# Mutating a minibinder against a bacterial metallohydrolase

The target is a bacterial metallohydrolase: MKQLYPDLWQSKRYSSGILNTHAYLLRHPDGNILIYNTGDSEDLDHIELLGGVRYQLLSHRDEAGESLKRIQQRFGSILMFTKYEAVAINHYAKADRYFNEGDYQLGDLTVLETPGHTDGSVCFVYQSPYGKTYLFTGDTLFQWNRKWSTLVIKKAGGSEALLVKSLLKLRRVQPDVVMSSGFVGEVGLVEPTHDEWITAIDTQITRLKG

The starting binder is: MSEYAVDTIRALIDFYKKDPEEFKSPDKDFKEFRKKLKKEYEKNVKPKGELSDEEVELVEKMINAKDEEEQ

Every structure and outcome here reflects a computed view of the interface, not a laboratory measurement.

## F15Y and D19A

Binder Phe15, in helix 1, rests against target Trp144, Leu151 and Arg207, while Asp19, in the following loop, forms a salt bridge with that arginine. How does the F15Y, D19A design bind compared with the start?

Prediction: More weakly, so the start remains the current lead. Tyr15 keeps the packing and hydrogen-bonds to target Ser149, but Ala19 makes no lasting contact, and binder Lys18 and Glu22 lose polar links. Together, these losses may outweigh the new bond.

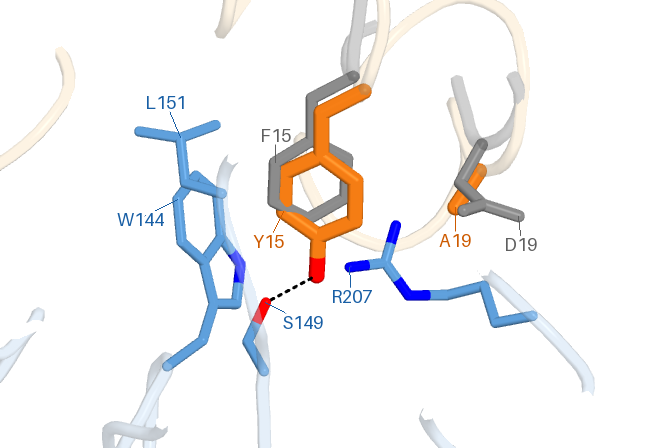
F15Y and D19A near target Trp144, Ser149, Leu151 and Arg207, with old side chains gray, new ones orange and target residues blue. In every panel, a dashed line is a polar contact in that particular model; some don't hold up in repeat predictions, and the text doesn't count them.

## F15I and F23W

Binder Phe15 and loop residue Phe23 both lean on target Trp144. True or false: F15I with F23W would outperform the current lead?

Prediction: False, it would fall far short. Both new residues touch target Trp144, but Ile15 misses Leu151 and Arg207. Isoleucine may lack the reach, or tryptophan may be too bulky.

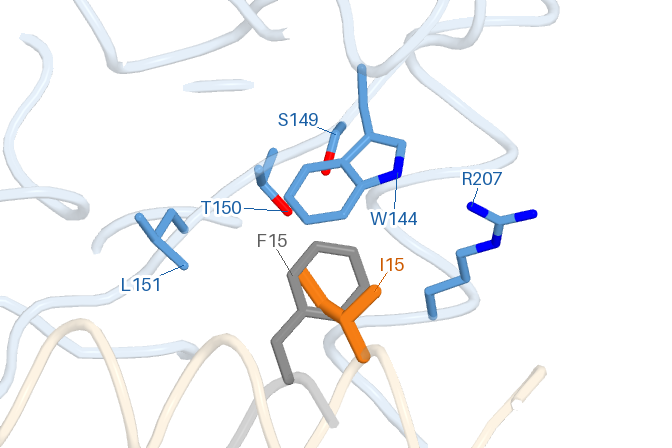
F15I near target Trp144, Leu151 and Arg207.

## M1V and E32Y

The binder's terminal Met1 touches target Ala64, and its Glu32, in helix 2, pairs with target Arg13. Should M1V with E32Y keep, gain or lose binding?

Prediction: Likely to keep it, leaving the current lead unchanged. Val1 meets target Tyr92, and Tyr32 only grazes target Asn20. The salt bridge appears dispensable.

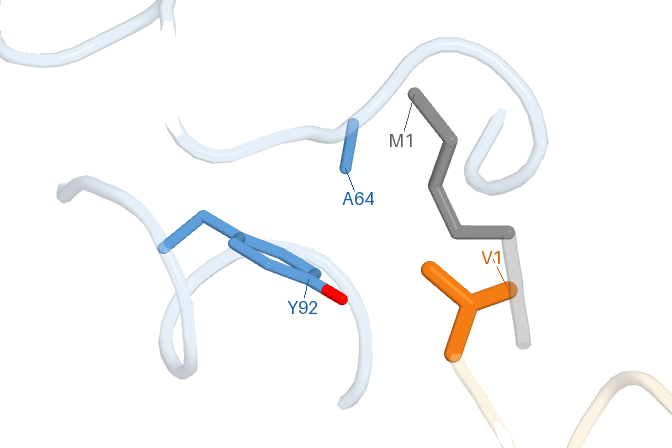
M1V near target Ala64 and Tyr92, with the old binder laid onto the new pose.

## L12A and F15L

In helix 1, binder Leu12 contacts target Ile18 and shares Trp144 and Leu151 with binder Phe15. Do L12A and F15L improve affinity?

Prediction: No, affinity is far poorer. The binder cannot be placed reliably, so its contacts are unknown. Shrinking both side chains plausibly leaves this hydrophobic patch poorly covered.

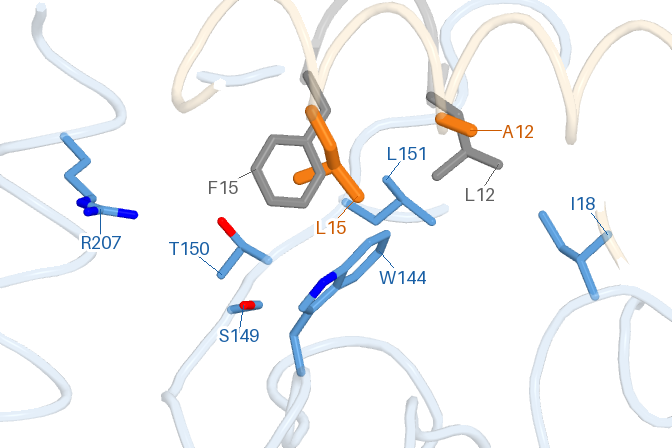
L12A and F15L near target Ile18, Trp144, Leu151 and Arg207.

## T8I and S25P

Binder Thr8, in helix 1, brushes target Ile18 and Ile153, while Ser25, in the binder's loop, hydrogen-bonds to target Asn145. How does the T8I, S25P design bind compared with the current lead?

Prediction: More tightly, and both mutations carry forward. Ile8 and Pro25 only skim the same partners, but binder Asp27 gains a hydrogen bond to target Asn145, and the binder's Met1 backbone gains one to target Tyr92. Isoleucine may suit its nonpolar neighbors, and proline may steady the loop, though their effects cannot be separated.

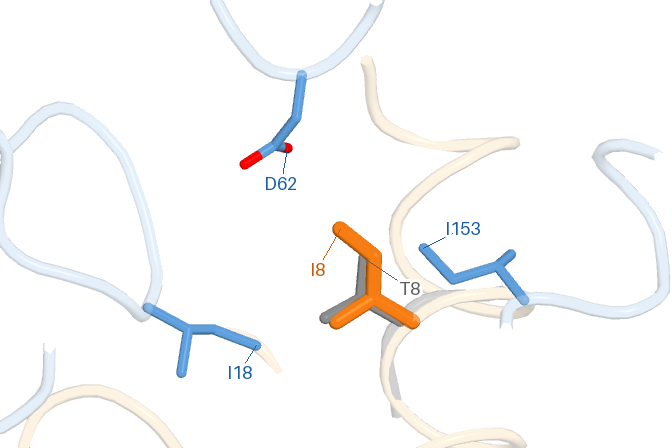
T8I near target Ile18, Asp62 and Ile153.

## L12T and D29N

Binder Leu12 lies against target Ile18, Trp144 and Leu151. Binder Asp29, in helix 2, touches target Gly185 near the similarly charged Glu186. True or false: L12T with D29N would outperform the current lead?

Prediction: False, it would do much worse. Asn29 hydrogen-bonds to target Asn145, but Thr12 scarcely reaches the target's Trp144 and Leu151. Lost hydrophobic packing probably outweighs any relief from charge repulsion.

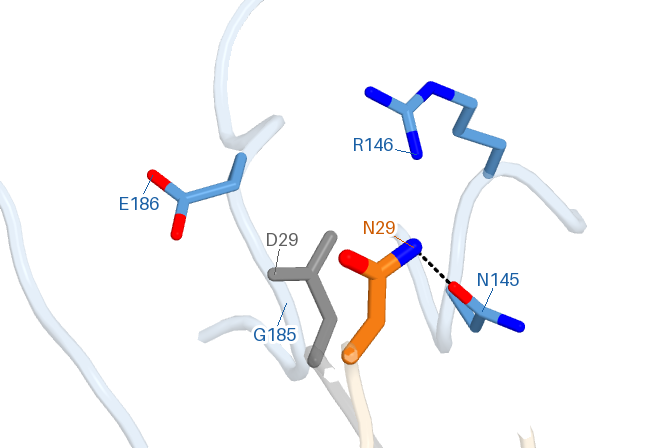
D29N near target Asn145, Gly185 and Glu186.

## E22Y and E32F

Binder Glu22, in the loop, forms a salt bridge with target Lys147, as binder Glu32 does with target Arg13. Should E22Y with E32F keep, gain or lose binding?

Prediction: Likely to keep it, and neither mutation is adopted. Tyr22 retains a backbone hydrogen bond to target Trp144, lies against Trp144 and Lys147, and bonds to the Trp148 backbone. Binder Phe32 finds no stable partner. The tyrosine's contacts may offset the lost charge pairs.

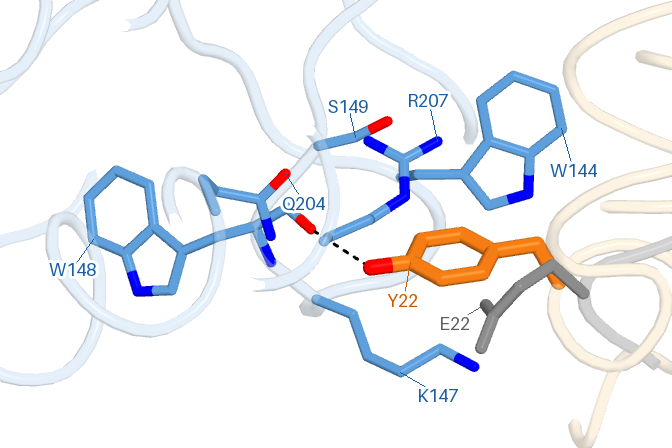
E22Y near target Trp144, Lys147 and Trp148.

## K18F and E22Q

Binder Lys18, in helix 1, touches target Arg207 and hydrogen-bonds to its backbone, while binder Glu22 pairs with target Lys147. Do K18F and E22Q give better affinity than the current lead has?

Prediction: No, much poorer affinity. Phe18 and Gln22 still touch those partners, but that hydrogen bond and the salt bridge disappear. Since an earlier design tolerates losing this salt bridge, phenylalanine's lack of a side-chain hydrogen-bond donor may matter more.

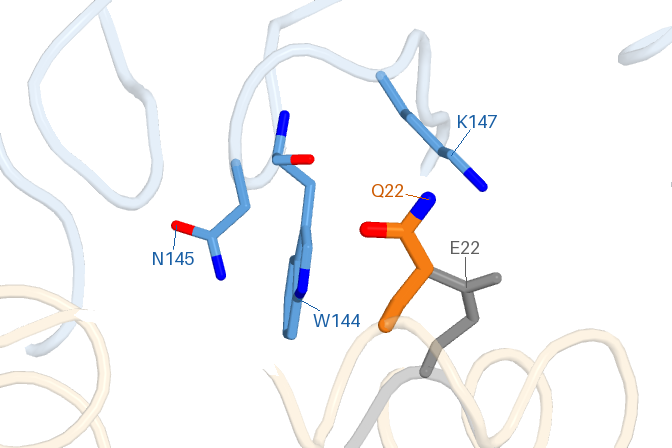
E22Q near target Trp144, Asn145 and Lys147.

## F15K and D19N

Binder Phe15 covers target Trp144, Leu151 and Arg207, and binder Asp19 pairs with the arginine. How does the F15K, D19N design bind compared with the current lead?

Prediction: More tightly, and it becomes the current lead. Lys15 still packs against target Trp144 and Leu151 while hydrogen-bonding to Ser149 and the Thr150 backbone. Binder Glu22 also bonds to target Ser149, and binder Asn19 has no steady partner. Lysine plausibly fits because its long carbon chain covers nonpolar surface while its amine reaches polar groups, though D19N may contribute.

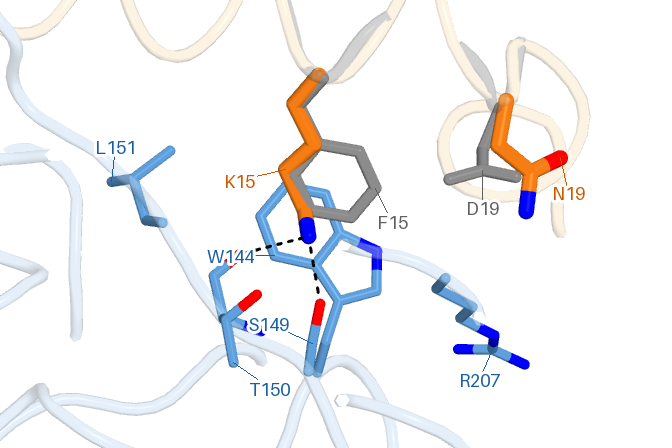
F15K and D19N near target Trp144, Ser149, Thr150, Leu151 and Arg207.

## D27S and L37R

Binder Asp27, in the loop, hydrogen-bonds to target Asn145, and binder Leu37, in helix 2, grazes target Ile18. True or false: D27S with L37R would outperform the current lead?

Prediction: False, it would trail by a wide margin. No reliable binding arrangement emerges, so contacts cannot explain why. Arginine may disturb nonpolar packing, or serine may loosen the loop.

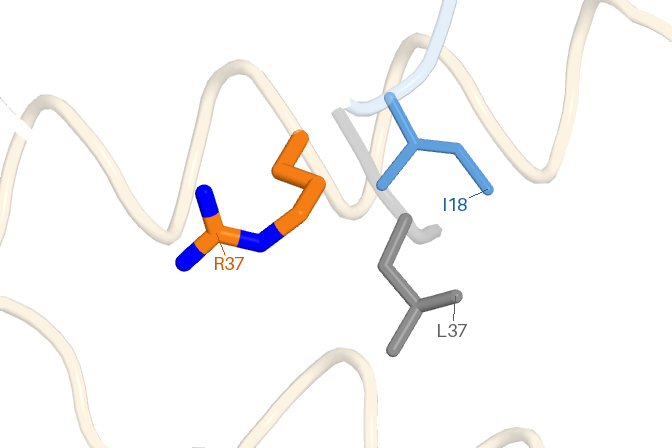
L37R near target Ile18, with the variant laid onto the earlier design's pose.

## P26D and E40F

Binder Pro26, in the loop, has no consistent target contact, while binder Glu40, in helix 2, rests on target Ile18. Should P26D with E40F keep, gain or lose binding?

Prediction: Likely to gain binding, and both mutations join the current lead. Asp26 stays unengaged, Phe40 lies against target Ile18, and binder Phe30 regains contact with target Asn145. An aromatic ring probably suits isoleucine better than a carboxylate does, although the loop mutation could help indirectly.

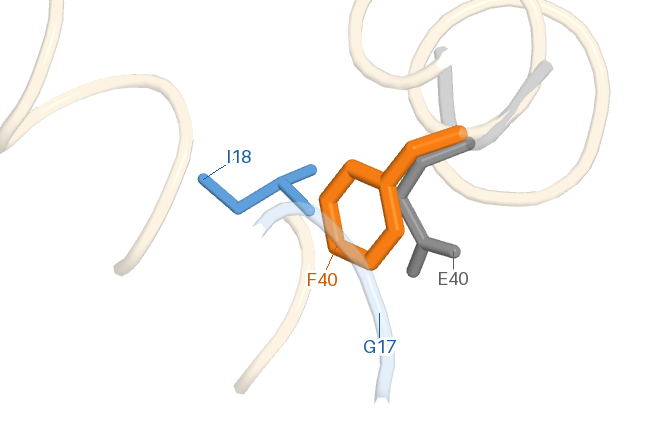
E40F near target Gly17 and Ile18.

## F23I and E32Q

Binder Phe23 presses against target Trp144, and binder Glu32 pairs with target Arg13. Do F23I and E32Q improve affinity?

Prediction: No, affinity drops sharply. Ile23 still touches target Trp144 and Gln32 hydrogen-bonds to target Asn20, but binder Asp14 and Lys18 lose polar contacts. Other designs tolerate replacing Glu32, so the missing ring at position 23 is the likelier cause.

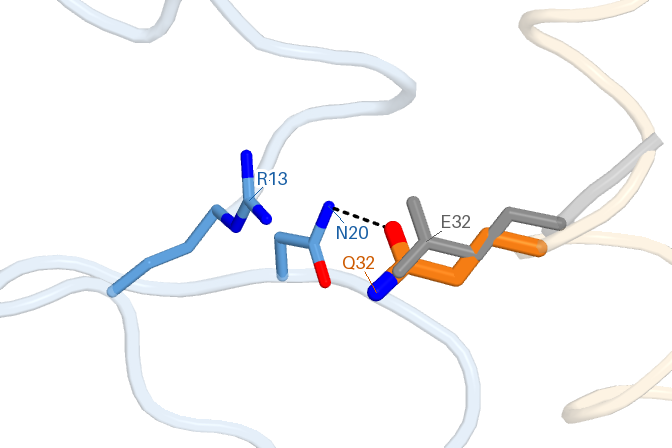
E32Q near target Arg13 and Asn20.

## A11P and K18L

In helix 1, binder Ala11 nestles against target Leu151 and Ile153, and binder Lys18 hydrogen-bonds to the backbones of target Arg207 and Leu208. How does the A11P, K18L design bind compared with the current lead?

Prediction: Far more weakly, with no dependable placement on the target. Proline probably distorts the helix, and leucine's side chain cannot supply lysine's hydrogen bonds.

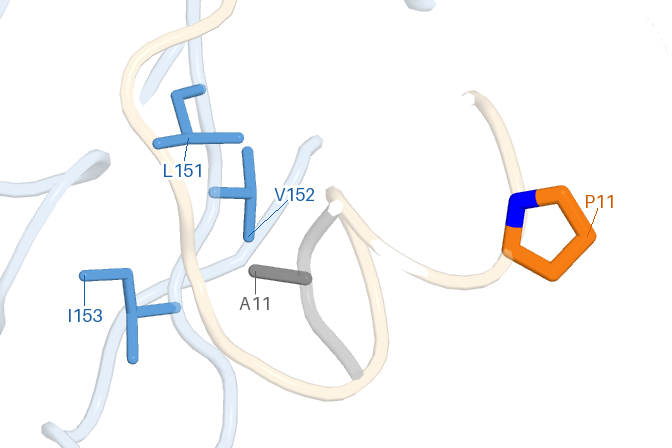
A11P near target Leu151, Val152 and Ile153, with the variant laid onto the earlier design's pose.

## D29Q and E32D

Binder Asp29 sits near the target's negative Glu186, while binder Glu32 bridges to target Arg13. True or false: D29Q with E32D would outperform the current lead?

Prediction: False, the two would roughly tie, so the current lead stays. Gln29 hydrogen-bonds to target Arg13 and Glu186, while the shorter Asp32 loses the salt bridge and merely brushes target Asn20. The changes may cancel, or each may matter little.

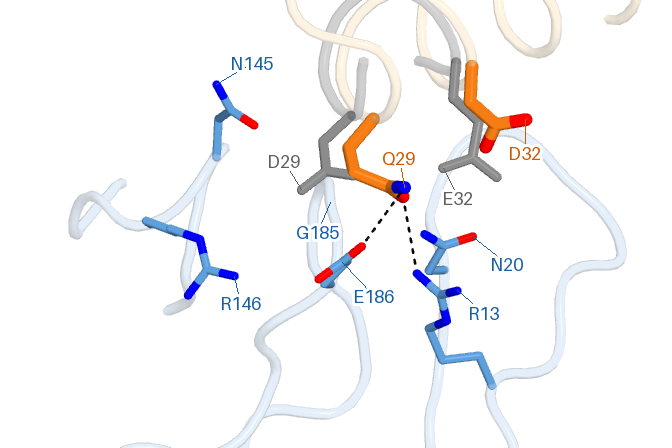
D29Q and E32D near target Arg13, Asn20 and Glu186.

## F23Q and F30W

Binder Phe23 and Phe30 both contact target Trp144, and Phe30, in helix 2, also meets target Asn145 and Val184. Should F23Q with F30W keep, gain or lose binding?

Prediction: Likely to lose a great deal. Gln23 touches and hydrogen-bonds to target Trp144, which is now the only partner of binder Trp30. The two phenylalanines probably fit this surface better than an amide and a larger ring do.

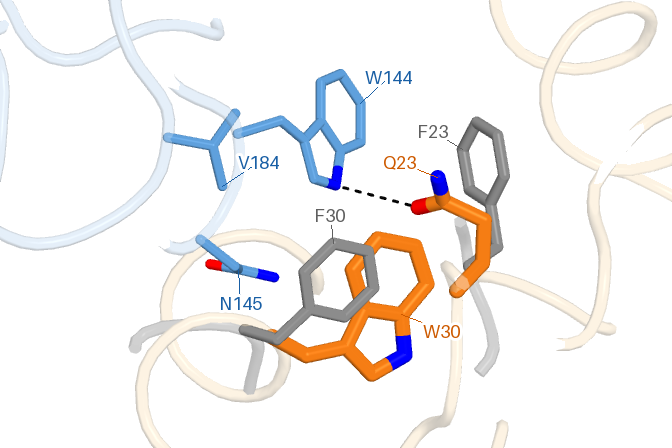
F23Q and F30W near target Trp144, Asn145 and Val184.

## Which design comes out ahead?

The best design carries T8I, F15K, D19N, S25P, P26D and E40F. It is predicted to bind far better than the start, with a confidently modelled interface.

Its sequence is: MSEYAVDIIRALIDKYKKNPEEFKPDDKDFKEFRKKLKKFYEKNVKPKGELSDEEVELVEKMINAKDEEEQ

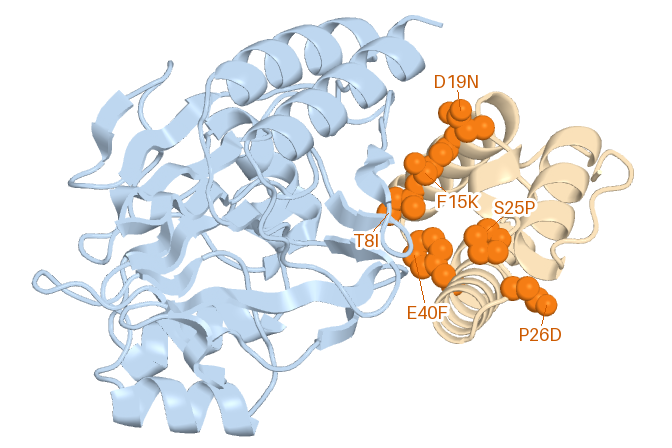
The final complex, with the target pale blue, the binder pale orange and side chains that differ from the start as orange spheres.

## What does this target want from a binder?

The predictions favor nonpolar cover for target Trp144, Ile18, Leu151, Ile153 and Val184. The binder supplies it through small Ala11, larger Leu12, and the rings of Tyr4, Phe23, Phe30, Phe33 and Phe40. They also favor long hydrogen-bond donors at binder positions 15 and 18, where lysines reach the target's backbone, and a loop carrying Pro25 and Asp27 beside target Asn145. The salt bridges from binder positions 19 and 32 appear optional.

Because mutations come in pairs, individual preferences remain inferences. The predictions argue against shrinking binder Leu12, putting shorter branched residues at 15, making 18 hydrophobic, replacing Phe23 or Phe30, placing proline within helix 1, or combining serine at 27 with arginine at 37.